Reshaping a nanobody's interface with a CGNR zinc finger protein

The starting design is a nanobody that sits against its target, a zinc finger CGNR domain-containing protein from Pseudonocardiaceae, mainly through its CDR2 and CDR3 loops. All structures and binding changes here are computed rather than measured, reflecting how a structure prediction model rates each variant's interface.

Target sequence: MPEPLPVELMNTVRPDGDVLDDAWLHAADLPGPVDLGQLRDLRRALRRLAADATEDPRAPVDPMSRPAALAVLNVLAEQAQARLIWPDGGPPERTLHGPAAGVIATMGLELLAGAERRRLRACLAPNCVLYFVKEHTRREWCSPSCGNRARVARHYQRHRQD

Starting nanobody: DVQLVESGGGLVQPGGSLRLSCAASGFISSILAMGWFRQAPGKEREFIGSIRVRRGDIFYAVSEKGRFTISRDNSKNTLYLQMNSLRPEDTAVYYCAANARDYELWDRYWGQGTLVTVSS

Structure prediction before any mutation:
């Protein structure tokens, strides 16, 4: 299952560089008009708030105060509107409309204010900077690759004592 | 995992044309989009354009002036870059990239690059 869109945006900060660019935007097929500068501001704010929500012990990649992050999130979220649609033969759906940064900001606000916040995790594998939503109790890492790195690091640490 | 292999680079005179290829293999079904980047000596890597694999729509970087055309062979999982009216400033290593969803994580994969030299 893909991560929620606000988490996918946060994870465009990678250990080996920033992948939030036109290629990512094209592949992501975001809802509504795109402003890359607003998405970068939103990413920074979301990562700051996610660090608090997860009690993240890692050094911040792009430091920001909590009040500043809240201001950015709330200003951008105001750019989106909720609408109800009712497709023929199906249940009604809440949809979000507006610029991509507003839609994603609203989704991030709902993630952080709702029950899913408790499932948000920082991936503590060596050199990782990512976040993920823990969909089941056994998931400890954002990916199997990160899990393998963590296991290798623990083995090396143990043998250093010898 | 996804493997990408570029080919078709070489020496070409100004005003000439060149066609680059990128063959994708491995976990191909995970690929959402493929694209081209380039890196000239001493400069940062620059996006050229991309194609969404299932939808087939193509996006070019804002700076692109219409000399380059992206296409894809659906049957061979091969991406192409047709470069026309080449200039010395087009000299760079050209990289193929794929944006893919591997498990729950979005990731970007790179080829090794192919050198294009435009000189008299």
């Amino acid at each position: 299952m893909p991560e929620p869109l606000p988490v996918e945006l946060m994870n465009t900060v990678r250990p080996d560089g920033d992948v939030l660019d036109d290629a990512w935007l094209h592949a992501a097929d975001l809802p509504g008009p795109v402003d890359l500068g607003q998405l970068r501001d939103l990413r920074r704010a979301l990562r700051r708030l996610a660090a608090d929500a997860t009690e993240d012990p890692r050094a911040p990649v792009d430091p920001m105060s909590r009040p500043a992050a809240l201001a950015v999130l709330n200003v951008l979220a105001e750019q989106a509107q909720a609408r109800l649609i009712w497709p023929d033969g199906g249940p009604p759906e809440r949809t979000l409309h507006g610029p991509a940064a507003g839609v994603i900001a609203t989704m991030g606000l709902e993630l952080l204010a709702g029950a899913e916040r408790r499932r948000l995790r920082a991936c503590l594998a060596p050199n990782c900077v990512l976040y993920f939503v823990k969909e089941h109790t056994r998931r400890e890492w954002c990916s199997p690759s990160c899990g393998n790195r963590a296991r290798v690091a623990r083995h090396y640490q143990r043998h250093r004592q010898d | 995992d996804v493997q990408l292999v570029e080919s078709g680079g070489g020496l070409v005179q100004p005003g000439g044309s060149l066609r680059l290829s990128c063959a994708a293999s491995g976990f191909i079904s995970s690929i959402l989009a493929m694209g081209w980047f380039r890196q000239a000596p001493g400069k940062e890597r620059e996006f050229i354009g991309s194609i969404r694999v299932r939808r087939g729509d193509i996006f070019y970087a804002v700076s692109e002036k219409g000399r380059f055309t992206i296409s894809r062979d659906n049957s061979k999982n091969t991406l192409y870059l047709q470069m026309n009216s080449l200039r010395p400033e087009d000299t760079a290593v050209y990289y193929c990239a794929a944006n893919a969803r591997d498990y729950e994580l979005w990731d970007r994969y790179w080829g090794q690059g192919t050198l294009v030299t435009v000189s008299s």

Residues are numbered sequentially along each chain, without an antibody numbering scheme. CDR2 gathers around the target's His26 and Asp29, while the nanobody's framework residues Phe37 and Phe47 rest on target Ala23. CDR3 stretches from the target's helical Trp24 and Ala27 to its N-terminus and the loops between Leu130 and Arg139.

What does Glu104Arg do in CDR3? It brings a predicted gain. The original glutamate forms a salt bridge with target Arg139 but lies close to two acidic target residues, Glu3 and Glu135. Arginine reverses this arrangement, pairing with both acids and lying along the target's first three residues. Those attractions seem to outweigh having Arg139 as a like-charged neighbor. This variant becomes the parent sequence, on which further replacements are made.

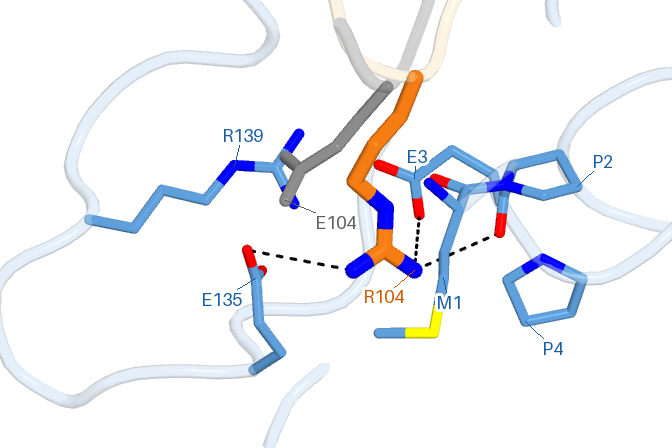
Glu104Arg beside target Glu3, Glu135 and Arg139, with the old side chain in gray, the new one in orange and target residues in blue. These views use one predicted model apiece and draw its polar contacts as dashes; the text goes by what most predictions agree on, which may be fewer bonds.

How does Arg104Phe + Asp107Trp fare? It underperforms badly in silico and is set aside. The model cannot place this variant reliably, so its contacts are unknown. The pair removes the charges that bridge to target Glu3, Glu135 and Arg14, a plausible cause, though the blame cannot be divided here.

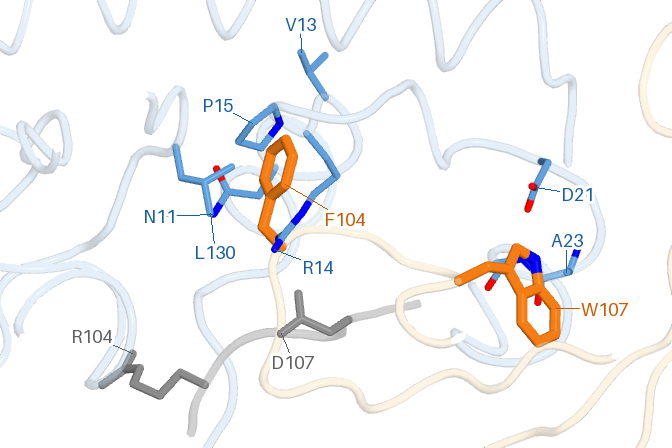
Arg104Phe + Asp107Trp laid onto the parent's pose, near target Arg14, Asp21 and Trp24.

What happens with Tyr103Gly? Predicted binding is about the same, and the parent sequence stays. The tyrosine hydrogen-bonds to target Glu135 and leans on Arg139 and Pro144, whereas glycine only grazes Pro144. The salt bridge from binder Arg101 to target Glu8 also goes. Apparently these contacts add little overall.

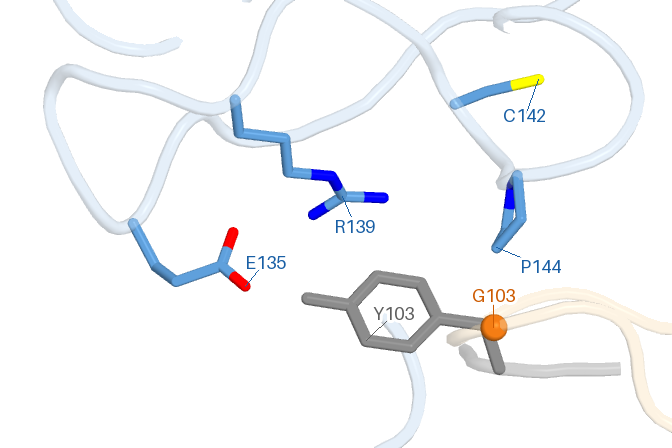
Tyr103Gly with target Glu135, Arg139 and Pro144.

And Tyr103Gly + Trp106Tyr? This is expected to be a much weaker binder, so it is dropped. In the parent, Trp106 rests against target Trp24; the variant yields no trustworthy arrangement to compare. Since the glycine alone is tolerated, suspicion falls on Tyr106 or on the combination.

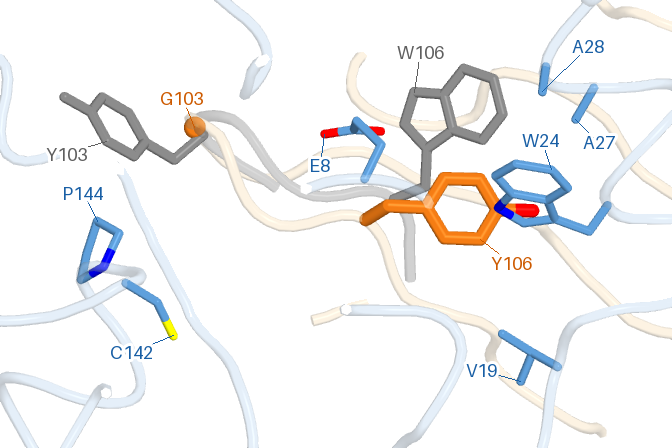
Tyr103Gly + Trp106Tyr with target Trp24, Ala27, Ala28 and Pro144.

What about Trp106Met? It is predicted to boost binding greatly. Methionine keeps the contact with target Trp24, adds Ala27 and Ala28, and makes a backbone hydrogen bond to Arg14. A flexible, nonpolar chain probably follows this helical surface better than a rigid ring system does. Met106 joins Arg104 in the parent sequence.

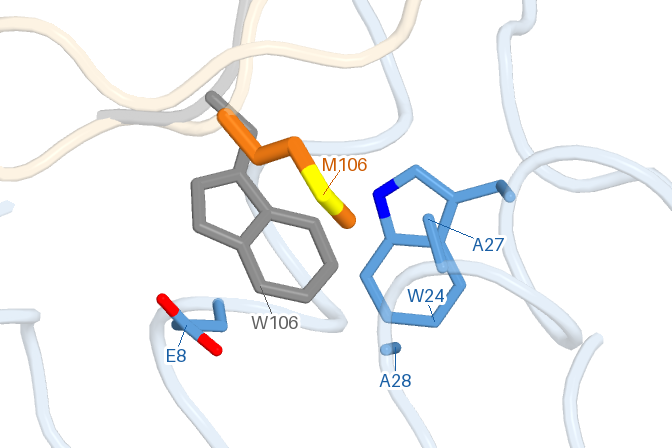
Trp106Met beside target Trp24, Ala27 and Ala28.

How does Met106Tyr compare? The result is a large predicted loss, and methionine stays. Tyrosine retains the backbone hydrogen bond to target Arg14 and still meets Trp24 and Ala27, but it misses Ala28, and neighboring CDR3 contacts shift. That suggests the hydrogen bond is not enough, and that the side chain's fit matters.

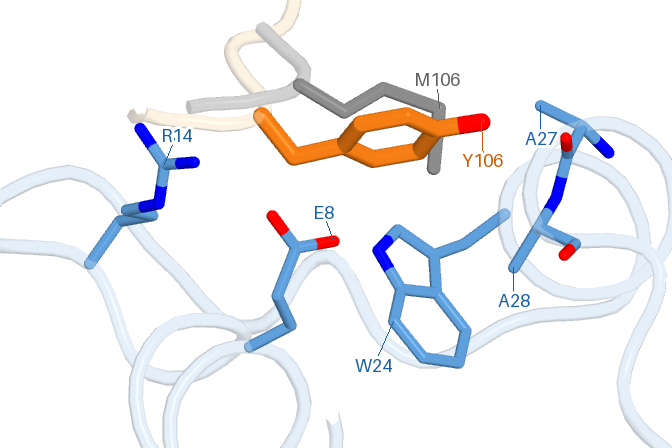
Met106Tyr with target Arg14, Trp24, Ala27 and Ala28.

Does Leu32Met in CDR1 make a difference? Hardly any in silico, and it is not carried forward. Both side chains only brush target Ala27, so exchanging one nonpolar residue for another leaves the interface much as it was.

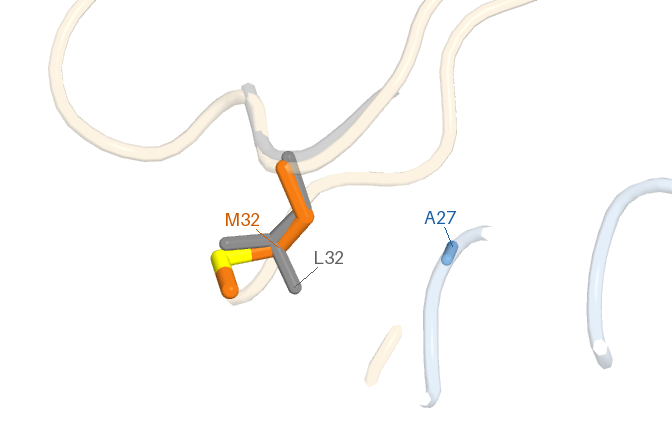
Leu32Met near target Ala27.

What follows from Arg52Tyr + Arg55Tyr in CDR2? The pair is predicted to diminish binding sharply. In the parent, both arginines form salt bridges with target Asp29, and Arg52 also lies against His26. The variant's placement is too uncertain to read, but neutral tyrosines cannot supply that charge pairing, which likely explains the loss. Both arginines remain, though neither is tested alone.

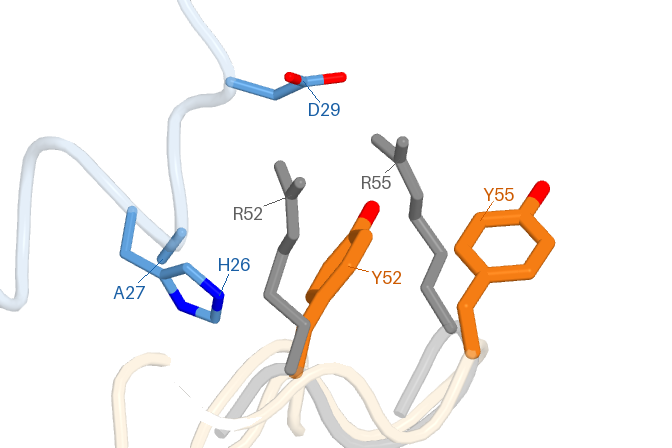
Arg52Tyr + Arg55Tyr with target His26, Ala27 and Asp29.

Where does Ile58Thr lead? Computed binding holds about level, leaving the parent sequence unchanged. Isoleucine and the smaller, more polar threonine each make only glancing contact with target His26, so there seems to be little at stake.

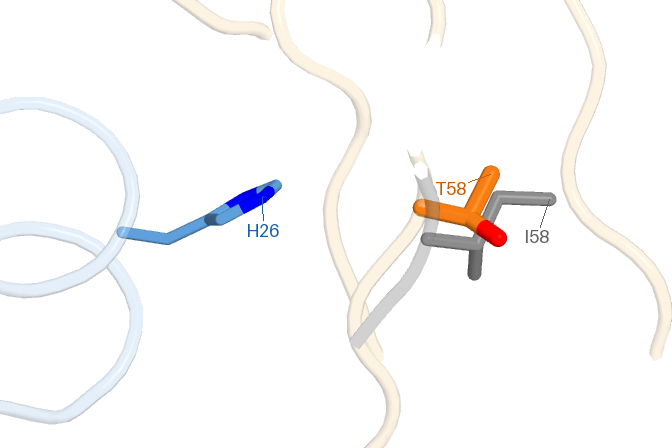
Ile58Thr near target His26.

What does Asp107Trp do by itself? It produces a large predicted loss and is discarded. Aspartate forms a salt bridge with target Arg14, and with tryptophan in its place the model finds no dependable fit. Lost charge, added bulk or both could be responsible. This replacement may also account for some of the earlier loss with Arg104Phe.

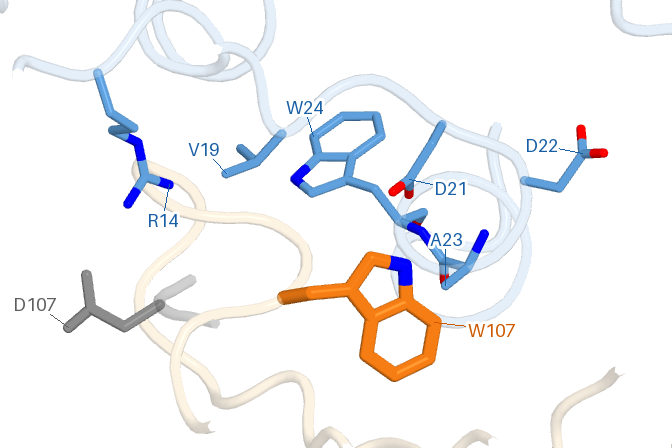
Asp107Trp laid onto the parent's pose, near target Arg14, Val19 and Asp21.

How about Ser50Glu + Tyr103Gln? This variant underperforms in silico and is not kept. Like serine, Glu50 hydrogen-bonds to target His26, and it adds packing against Ala23 and His26 and a hydrogen bond to the Ala27 backbone. Gln103 gives up the tyrosine's packing on target Ser143 and Pro144. The contacts do not settle the cause, although fitting a larger, charged group at position 50 may cost more than it returns.

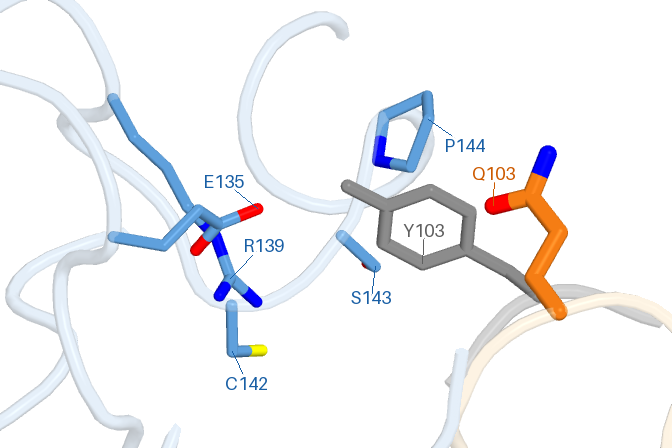
The Tyr103Gln replacement with target Arg139, Ser143 and Pro144.

What is the effect of Met106Glu? A far weaker binder is expected, so the parent sequence stands. The backbone hydrogen bond to target Arg14 survives, but the packing against Trp24, Ala27 and Ala28 disappears, and the new carboxylate sits near target Glu8. Lost nonpolar contact and charge repulsion probably act together.

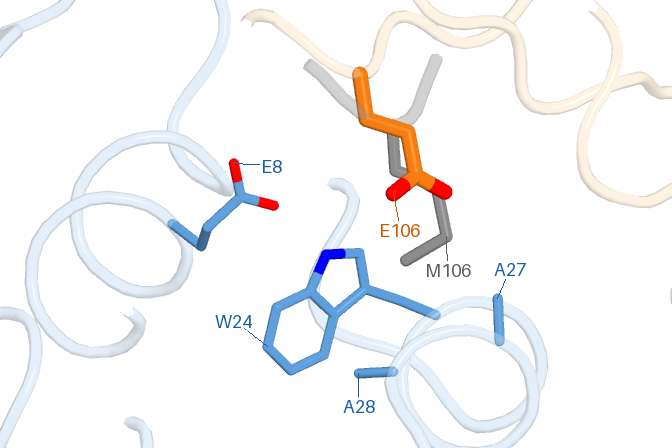
Met106Glu with target Glu8, Trp24, Ala27 and Ala28.

And Ile51Glu, in CDR2? It makes no appreciable difference to predicted binding and is not adopted. Either residue scarcely reaches target His26. Binder Arg52 picks up a hydrogen bond to that histidine, with no evident net benefit.

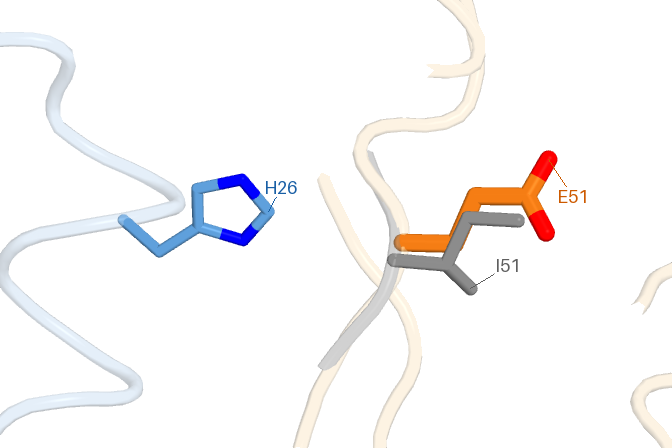
Ile51Glu near target His26.

What comes of Phe59Thr + Tyr103Gly? The pair outperforms the parent in silico. Thr59 keeps the contact with target His26 but loses Asp22, and Gly103 relinquishes the packing on Ser143 and Pro144. Meanwhile, binder Asp102 gains a hydrogen bond to target Ser143, and binder Phe37 reaches target Asp21. The smaller residues may let their neighbors settle closer. Tyr103Gly alone was neutral in an earlier parent and Phe59Thr is never tested alone, so the credit belongs to the pair. Both enter the parent sequence.

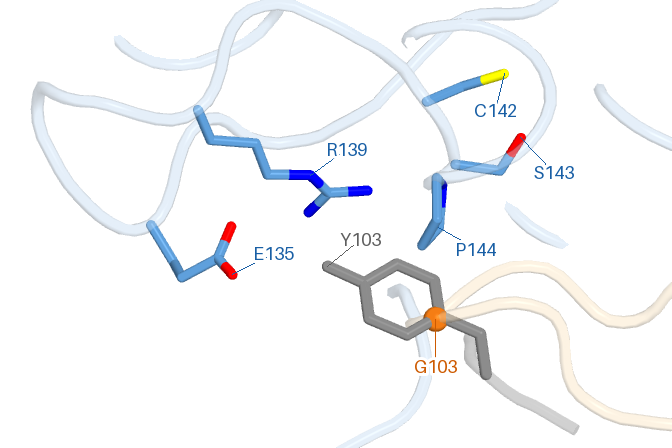
The Tyr103Gly replacement with target Cys142, Ser143 and Pro144.

How does Ser50Val turn out? It is predicted to diminish binding substantially, and serine is retained. Valine presses against target Ala23 and His26 but has no hydroxyl to hydrogen-bond with the histidine. The surrounding bonds rearrange too: binder Asp57 now reaches His26 through its backbone, and Thr59 gains a bond to it. Together with the Glu50 variant, this suggests a site suited to a small, neutral, polar side chain.

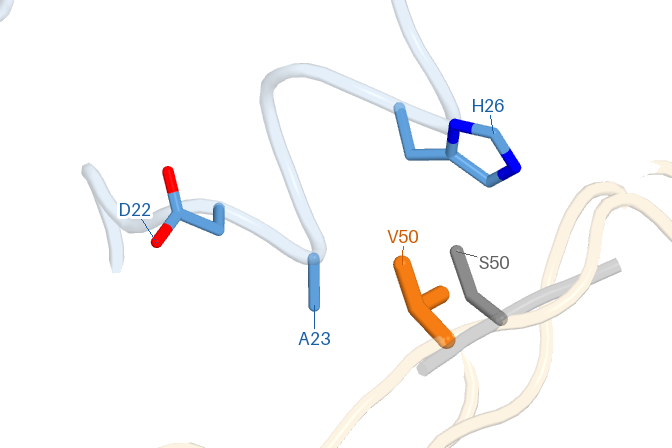
Ser50Val with target Asp22, Ala23 and His26.

The best design of the series carries Phe59Thr + Tyr103Gly + Glu104Arg + Trp106Met. Its interface is modelled with confidence, and it is expected to be a much stronger binder than the starting nanobody.

Final nanobody: DVQLVESGGGLVQPGGSLRLSCAASGFISSILAMGWFRQAPGKEREFIGSIRVRRGDITYAVSEKGRFTISRDNSKNTLYLQMNSLRPEDTAVYYCAANARDGRLMDRYWGQGTLVTVSS

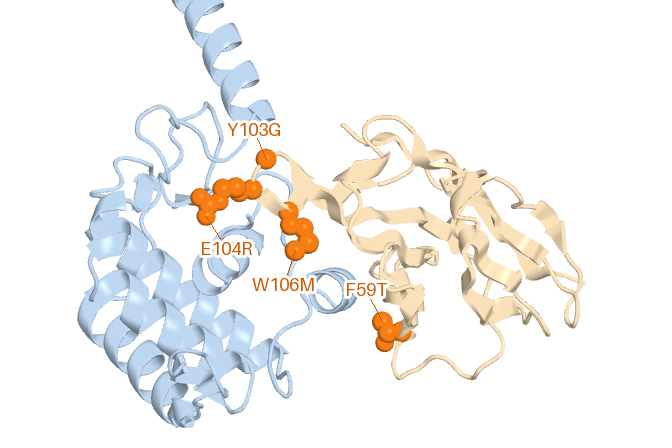
The whole final complex, with the target in pale blue, the binder in pale orange and the side chains that differ from the start as orange spheres.

Against this target, the predictions favor a binder that matches charges locally around a nonpolar patch. In CDR3, that means arginine at 104 for the target's Glu3 and Glu135, aspartate at 107 for its Arg14, and a flexible, nonpolar methionine at 106 for Trp24, Ala27 and Ala28. In CDR2, they favor a small hydrogen-bonding serine at 50 for target His26 and the arginine pair at 52 and 55 for Asp29. Threonine at 59 and glycine at 103 help as a pair, while positions 32, 51 and 58 are indifferent to the replacements tried.

The choices to avoid, by the same predictions, are aromatic or acidic residues at binder position 106, an acid at 104, valine at 50, and aromatic rings in place of the salt bridges to the target's Arg14 and Asp29.